Mutating a nanobody against a Microbulbifer HPF/RaiA protein

An arginine, long and positively charged, sat in a loop near the start of the target, an HPF/RaiA family ribosome-associated protein from Microbulbifer. That loop formed part of the site covered by a nanobody, along with parts of two helices and nearby strands and loops. All structures here were computer models, and every effect on binding was predicted from them, not measured.

Target sequence, possibly one domain of the protein: MKIQVNTDRTIEGNESLEEHTREILERILKHFTEKITRMEVHLGEKRSADHGDIMETHCMLEVRVAGMQPVAVNDSATTLDQAVTGAARKMESMLESEFGRLGR

Starting nanobody: QVQLQESGGGLVQAGGSLRLSCAASGITLSKYTVAWYRQTPGKQRERIAIINRKGEIEYVDSVKGRFTISRDDAKNTMYLQMNSLIPEDTAVYYCNLLRITLSSRTQFWGRGTQVTVSS

Co-folded model of the target and the binder:
């Protein structure tokens, strides 16, 4: 499973950030790791939809599974850890639904 | 105690230039990404320029080629050079420090300085 981590100018990418992001994704998505071929993670800041003067930390997570269209989720939170964790849990729920519907 | 003090604002004719400064105290500027924001009455505060600790810079399209952000970490000061000013640049300008880590988000704001561009 390949994981690519991208950051915007407000977040300095480094090996520690990449490794920690991988650890979170692998732990939460552990039941799907053999089916997932690639993950793409985008970290940055995004203006709050409900509070336009407030900037939040944002994670977009795209997952590729062989034989499926790519799936993407988004989450925003105060910290990077929370944003990544939230996105991973949304992806877990989405994949559980997709594999349950397909009988897998 | 952290304080950010903007200076260099004021009234200028269209086509003119201003240089804004933001001096930081109680904090080490080199640990932060620095940015300039501006706000007109009734609108959301807009980030117009940013420079991170690696020196990577980004501008919004409306100021590209006219504004230059810089930082002098040795003097604990950041700057915004504003050239070819137009009346639409009239706003309160704020300096901003930001540090985002895995577990925290730390941010400081200046009090703002008024820039008024007359036609």
């Amino acid at each position: 499973m390949k994981i690519q981590v991208n950051t915007d100018r407000t977040i300095e990418g480094n090996e520690s950030l990449e490794e920690h992001t991988r650890e979170i994704l692998e732990r939460i998505l552990k039941h799907f790791t053999e089916k997932i071929t690639r993950m793409e993670v985008h970290l940055g800041e995004k203006r709050s939809a409900d509070h336009g003067d407030i900037m939040e930390t944002h994670c977009m997570l795209e997952v590729r599974v062989a034989g499926m269209q790519p799936v993407a989720v988004n989450d925003s939170a105060t910290t990077l850890d929370q944003a990544v964790t939230g996105a991973a849990r949304k992806m877990e729920s989405m994949l559980e639904s997709e594999f349950g519907r397909l009988g897998r | 105690q952290v304080q950010l003090q903007e200076s260099g604002g004021g009234l200028v004719q269209a086509g003119g230039s201003l240089r804004l400064s933001c001096a930081a105290s109680g904090i080490t500027l080199s640990k932060y990404t620095v940015a300039w924001y501006r706000q007109t009455p009734g609108k959301q505060r807009e980030r117009i320029a940013i420079i991170n600790r690696k020196g990577e810079i980004e501008y919004v399209d409306s100021v590209k080629g006219r504004f230059t952000i810089s930082r002098d970490d040795a003097k604990n000061t950041m700057y915004l050079q504003m050239n070819s000013l137009i009346p639409e640049d009239t706003a309160v300008y704020y300096c901003n420090l930001l540090r985002i880590t895995l577990s925290s988000r730390t941010q400081f704001w200046g009090r703002g300085t008024q820039v008024t561009v007359s036609s």

Residues were numbered sequentially along each chain, not by an antibody scheme. At the start, the nanobody's CDR2 loop lay against the target loop from R9 to E12. CDR3 reached the target's helices and its strand residues E45 and M55, with framework residues adding contacts nearby. Each candidate was made from the best design so far, called the template, and compared with it.

1. The pairing of T33E in CDR1 and I57R in CDR2 was predicted to impair binding. Binder T33 had grazed target R9 and T10, while I57 had grazed R9. The candidate could not be placed reliably on the target, so its new contacts were unknown. Two longer, charged side chains may have been hard to accommodate beside this loop, but their effects could not be separated. Neither was kept.

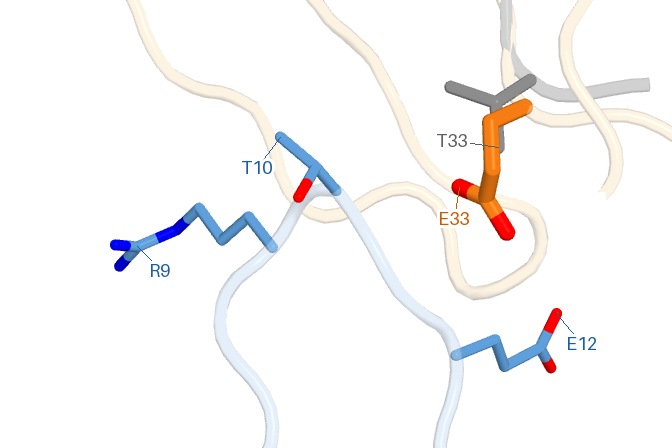
T33E near target R9, T10 and E12, with the old side chain in gray, the new one in orange and target residues in blue. In every panel, a dashed line is a polar contact in that particular model; only those that persist from model to model count as bonds in the text.

2. One would expect the variant with R53E in CDR2 and L98H in CDR3 to bind more weakly than the template. Binder R53 had packed against target E12, with a salt bridge and a backbone hydrogen bond, and L98 had rested on T10. No dependable model of the new complex emerged. An acid facing E12 could have turned attraction into repulsion, although the more polar histidine might also have contributed. The template stayed.

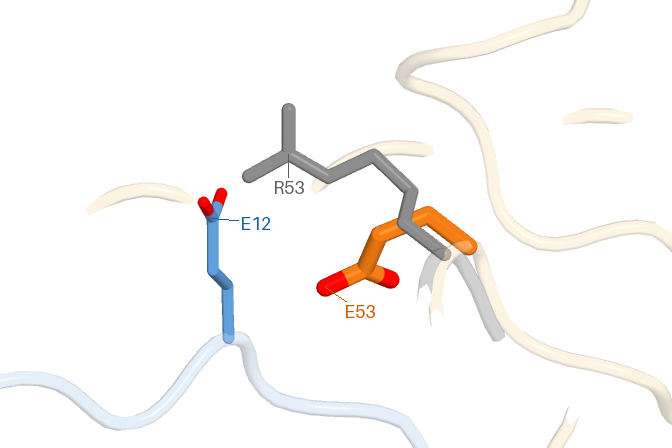
R53E beside target E12.

3. The binder with S103N in CDR3 was expected to bind about as avidly as the template. Serine had brushed target T79, and asparagine brushed T79 and D81. Elsewhere, binder I50 gained packing on R9 and L102 on D81, while N52 lost its hydrogen bond to the R9 backbone. One small polar residue apparently served as well as another here, and the mutation was not adopted.

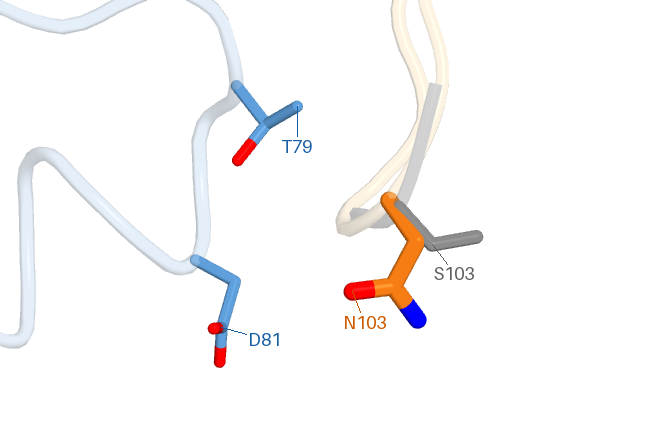
S103N with target T79 and D81.

4. The variant carrying N52R in CDR2 and S103Q in CDR3 was predicted to associate less readily than the template. Binder N52 had hydrogen-bonded to the backbone of target R9, whereas S103 had only skimmed T79. The new binding arrangement was uncertain. A bulky positive residue close to R9 was a plausible problem, but the glutamine could not be cleared of blame. Both were dropped.

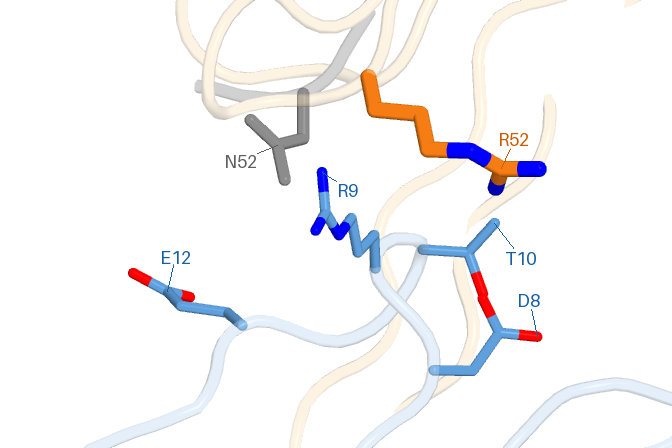
N52R near target D8, R9, T10 and E12.

5. In silico, N52V alone lowered affinity. This CDR2 mutation replaced the amide that had bonded to the target's R9 backbone with a branched hydrocarbon, whose side chain cannot form hydrogen bonds. With no trustworthy pose to inspect, the reason remained an inference: the position seemed to suit asparagine's combination of compact shape and polarity. N52 stayed in the template.

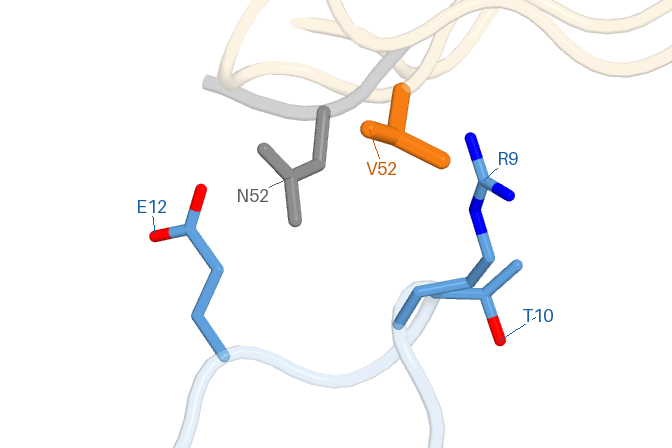
N52V near target R9, T10 and E12.

6. I100L in CDR3 was flagged as probably neutral for affinity. Isoleucine had packed against target I11, E45 and L80, and leucine held on to I11 and E45. Binder L98 gained packing on target E45, while binder R47 lost its salt bridge to that residue. Leucine has the same size and greasy character as isoleucine, which probably explained why it was tolerated. The template was unchanged.

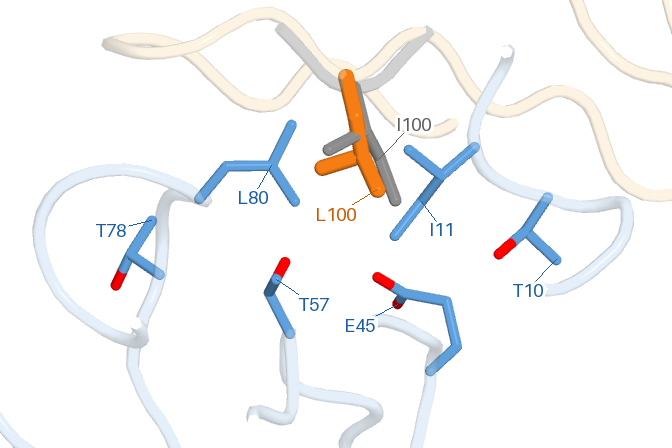
I100L among target T10, I11, E45, T57, T78 and L80.

7. The CDR3 pair L98T and L102F was predicted to improve binding. Binder L102 had packed on target L17 and H20 and made backbone-to-backbone hydrogen bonds with L80 and D81. Phenylalanine kept all of this and extended the packing to T21, I24, L80 and D81. T98 gave up leucine's contact with T10 and only grazed target E45. Binder Q44 also gained packing on target R47, binder I100 reached T57, and binder R45 made a backbone hydrogen bond to target D53. A larger ring filling a partly hydrophobic space between the helices was an attractive explanation, though neither mutation was tested alone. Both entered the template.

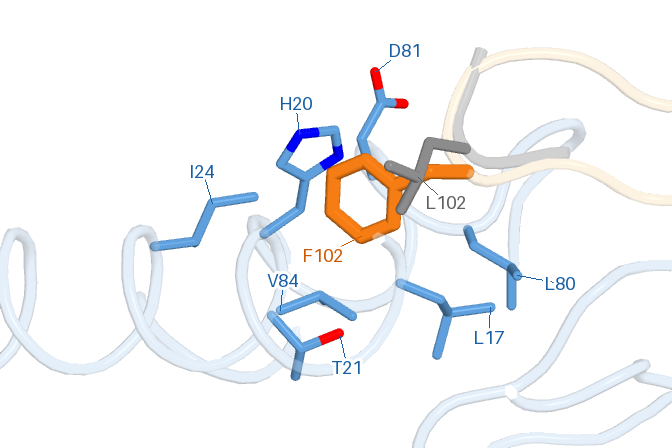
L102F among target L17, H20, T21, I24, L80, D81 and V84.

8. One would expect the R53K variant to bind about as tightly as the template. At this CDR2 position, lysine preserved both the packing and the salt bridge that arginine had made with target E12. The newly acquired contacts of binder Q44 and R45 disappeared without an evident cost. Either long, positive side chain seemed adequate opposite this glutamate, and R53 was retained.

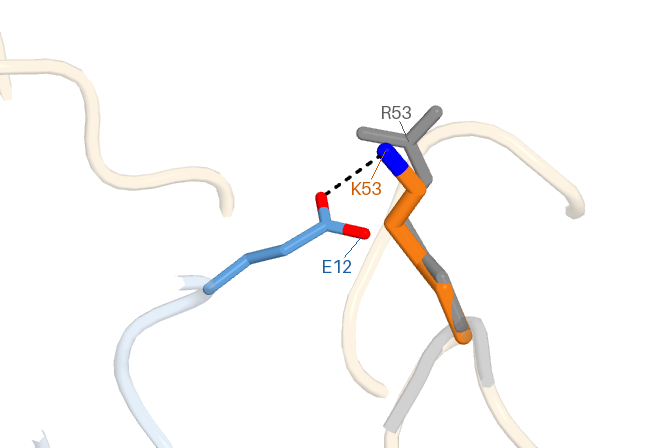
R53K beside target E12.

9. The binder with I50Y in CDR2 was expected to bind more avidly than the template. Isoleucine had packed on target T10, while tyrosine covered both T10 and R9. An aromatic ring offers a broad surface for an arginine to lie against, which may have accounted for the gain. It came even though binder Q44 and R45 lost their contacts with target R47 and D53, and binder R53 stopped packing on E12. Y50 was carried forward.

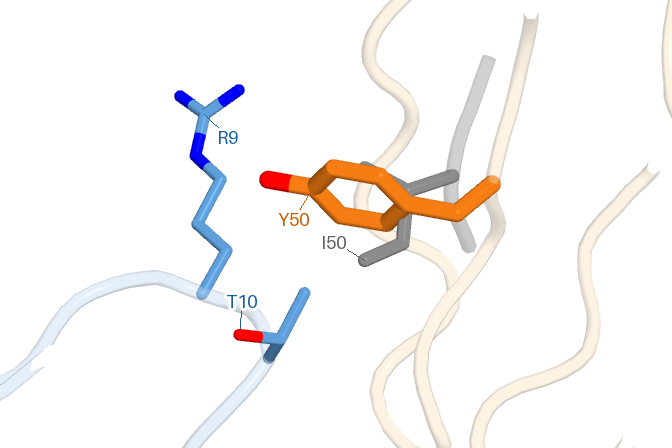
I50Y against target R9 and T10.

10. The variant with T33P in CDR1 and R105K in CDR3 was predicted to associate far less readily than the template. Binder T33 had lightly touched target T10. R105 had formed a salt bridge with target E45, packed on M55 and hydrogen-bonded to the M55 backbone. The candidate gave no convincing pose. Proline restricts the backbone and removes its hydrogen-bond donor, while lysine offers fewer donors than arginine, so this candidate alone could not identify the cause. It was set aside.

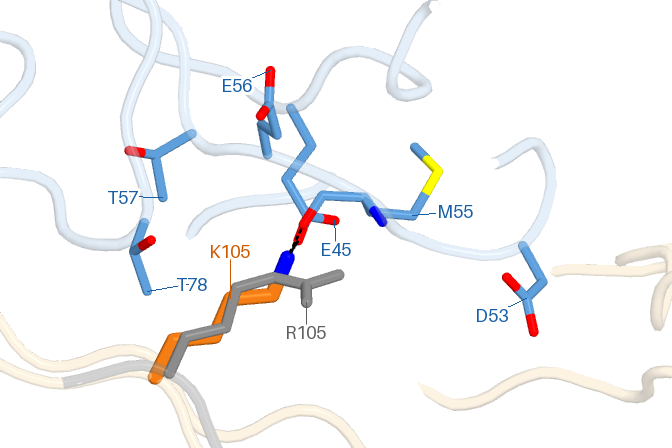
R105K near target E45, D53, M55, E56, T57 and T78.

11. In silico, E56Q in CDR2 left affinity essentially unaltered. Both the binder's glutamate and its glutamine replacement packed against target R9. Since the mutation removed the charge while preserving length, the negative charge appeared dispensable for this contact, even next to an arginine. The template kept E56.

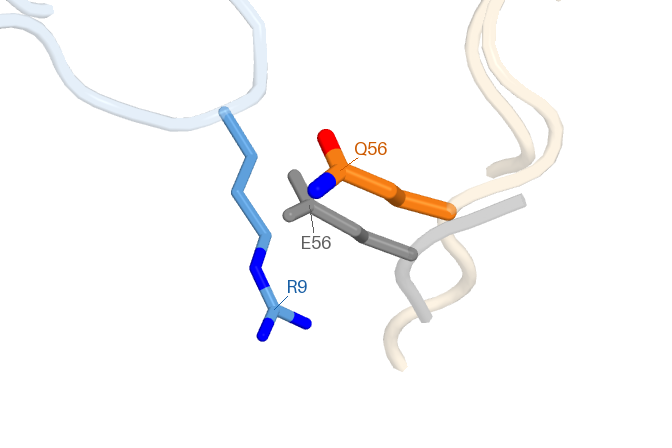
E56Q beside target R9.

12. R105K on its own was flagged as a predicted affinity gain. The CDR3 lysine kept the salt bridge to target E45 and the hydrogen bond to the M55 backbone. It no longer packed on M55, but binder R47 took up that contact, and binder F102 lost its packing on L17. These exchanges did not clearly explain the improvement. The result did point to T33P as the source of trouble in candidate 10, which had been built on the same template. K105 was adopted.

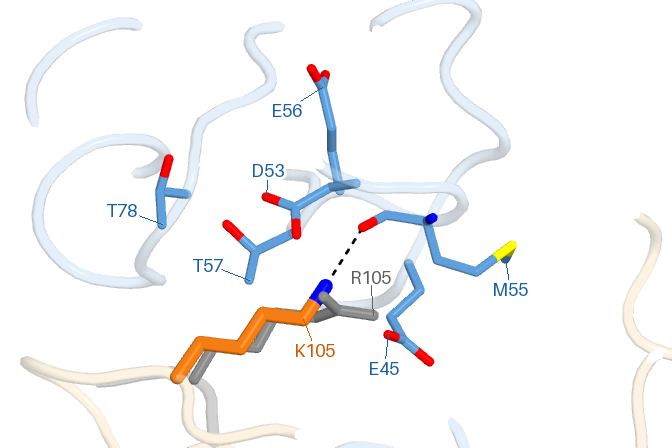
R105K with target E45, D53, M55, E56, T57 and T78.

13. The CDR3 pair I100F and F102L was predicted to impair binding severely. Binder I100 had packed on target I11, E45, T57 and L80, and F102 on H20, T21, I24, L80 and D81. No reliable complex was obtained once the aromatic ring had been moved from one position to the other. It may have crowded position 100 while leaving the space at 102 underfilled, but the two effects were not separable. Neither mutation was kept.

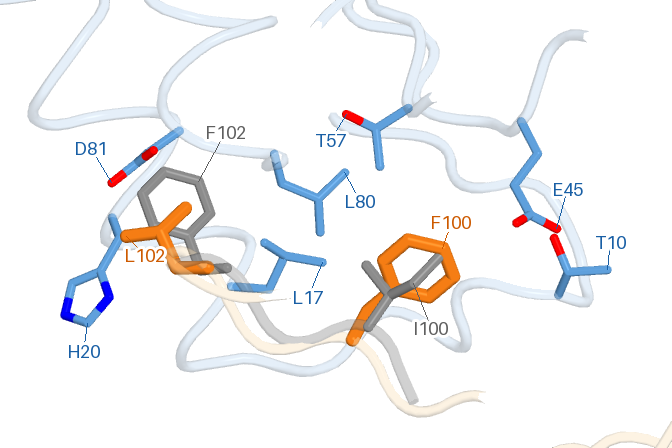
F102L and I100F near target T10, L17, H20, E45, T57, L80 and D81.

14. One would expect the variant with E58D in CDR2 and S103Y in CDR3 to bind more tightly than the template. Binder E58 had packed on target R9 and formed a salt bridge with it, whereas the shorter aspartate hardly reached it. In contrast, S103 had only brushed T79 and D81, and tyrosine packed against H20 and D81. The added contact with the helices suggested that the ring was responsible, although no candidate isolated it. Both mutations joined the template.

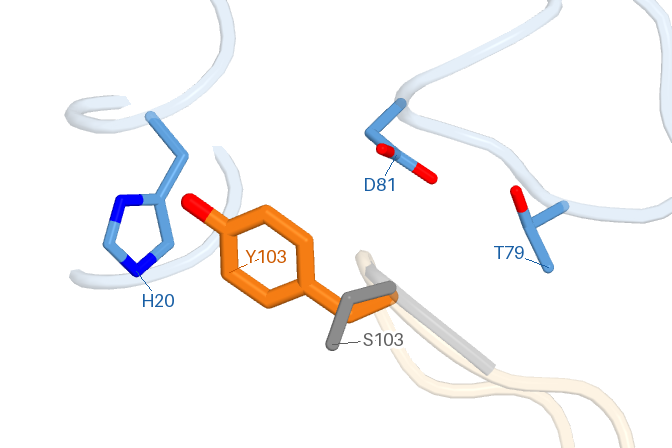
S103Y with target H20, T79 and D81.

15. The binder with E56D in CDR2 and I100F in CDR3 was expected to bind much less avidly than the template. At binder position 56, packing on target R9 dwindled to a light touch. F100 kept I11 and E45 and reached target E56 and T57, but lost L80. Binder K105 also lost its salt bridge to target E45, Y50 its packing on R9, and Q44 its hydrogen bond to the A49 backbone. I100F had now appeared in two large predicted losses, suggesting that its bulk disturbed the fit, though it had a partner mutation each time. The candidate was discarded.

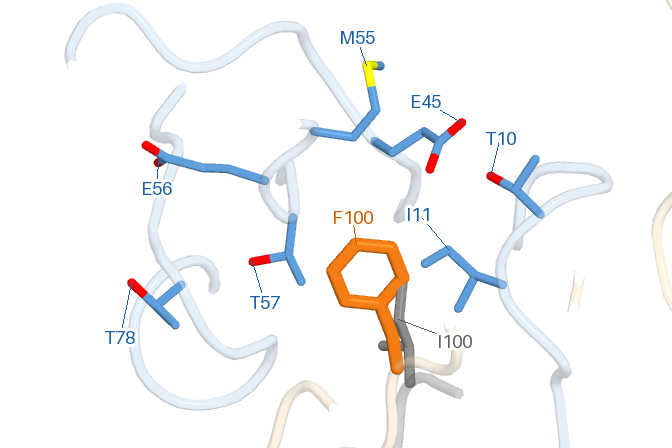
I100F among target T10, I11, E45, M55, E56, T57 and T78.

16. The variant with T28S in CDR1 and T101V in CDR3 was predicted to associate about as readily as the template. Neither residue at binder position 28 made lasting contact with the target, and valine at 101 grazed L80 just as threonine had. Binder Q44 lost its bond to the A49 backbone and R53 its packing on E12. These conservative mutations probably lay too far toward the margins to matter, and the template stayed.

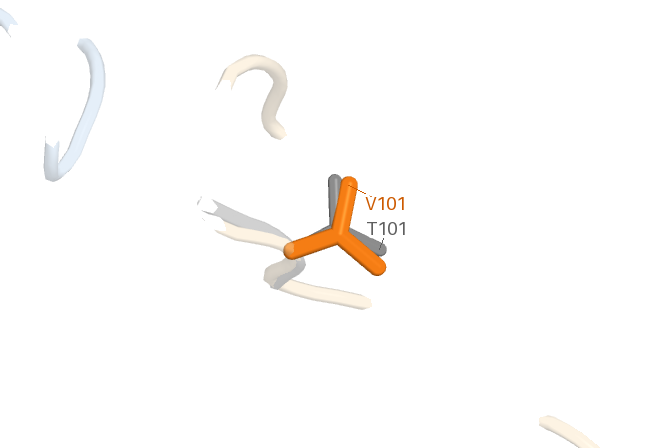
T101V, with no target residue close enough to be drawn.

17. In silico, N52H with I57F, both in CDR2, sharply lowered affinity. H52 preserved the hydrogen bond to the target's R9 backbone and added packing on R9, T10 and E12. F57, however, lost isoleucine's backbone hydrogen bond to R9 and made only glancing contact. Binder E56 gained a salt bridge to R9, and binder R45 a backbone hydrogen bond to target R47. Meanwhile, framework residues Y37 and R45 came off target I54, and Q44 lost its bond to A49. The two rings may have shifted the nanobody's seating, so that extra local contact came at a wider cost. Neither was retained.

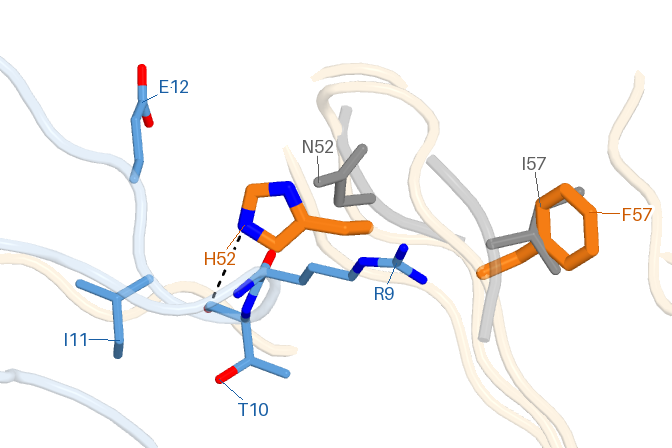
N52H and I57F beside target R9, T10, I11 and E12.

18. The CDR2 reversion Y50I was flagged as a predicted affinity loss. Isoleucine still packed on target T10 but gave up tyrosine's contact with R9. Binder Y37 and R45 lost I54, and Q44 lost its bond to A49. In their place, Q44 packed on target G52 and R45 made a backbone hydrogen bond to target R47. Mirroring candidate 9, this supported the inference that a ring spanning R9 and T10 was useful. Y50 stayed.

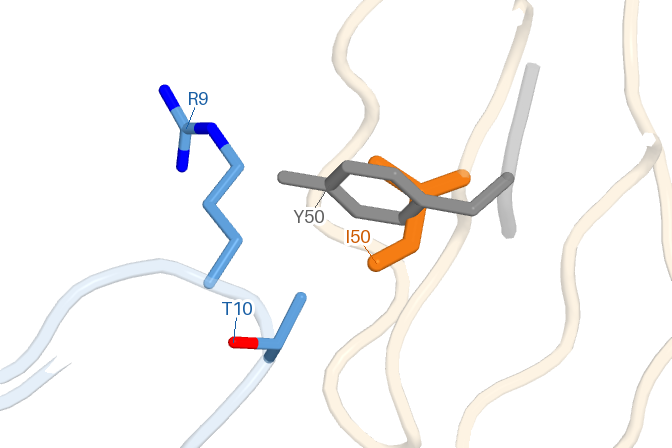
Y50I beside target R9 and T10.

The best design overall was candidate 14, carrying I50Y, E58D, L98T, L102F, S103Y and R105K. Its interface was modelled with confidence, and it was predicted to bind far better than the starting nanobody.

Final nanobody: QVQLQESGGGLVQAGGSLRLSCAASGITLSKYTVAWYRQTPGKQRERIAYINRKGEIDYVDSVKGRFTISRDDAKNTMYLQMNSLIPEDTAVYYCNLTRITFYSKTQFWGRGTQVTVSS

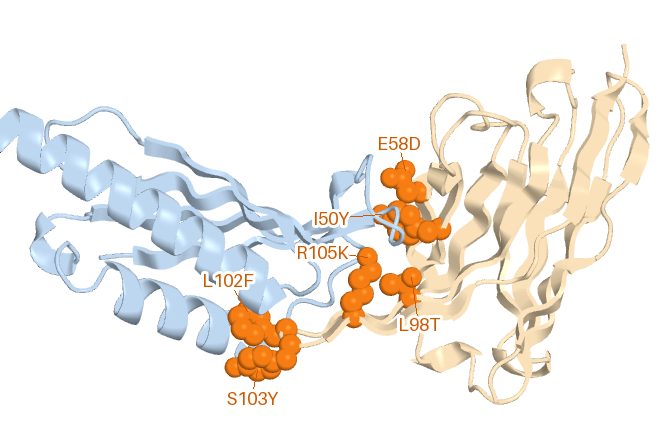
The whole final complex, with the target in pale blue, the binder in pale orange and side chains that differ from the start as orange spheres.

Against the target's R9 to E12 loop, the predictions favored a tyrosine at binder position 50, a compact polar asparagine at 52, and arginine or lysine at 53 opposite E12. Binder I57 supplied a backbone hydrogen bond, and either glutamate or glutamine at 56 could pack on R9. Against the helices, the favored designs had aromatic residues at 102 and 103, each introduced alongside another mutation, with the backbone of 102 bonded to target L80 and D81. Position 100 suited a medium aliphatic side chain, isoleucine or leucine.

On the strand side, the predictions preferred lysine at binder position 105, which in the final model paired with target E45 and D53 and bonded to the M55 backbone. The framework completed this surface: binder Y37, R45 and W109 packed on target I54, and binder R47 paired with target E45. The clearest things to avoid were valine at 52, a return to isoleucine at 50 and proline at 33. On evidence from paired mutations only, the predictions also argued against an acid at 53, phenylalanine at 100, and bulkier residues at 52 and 57.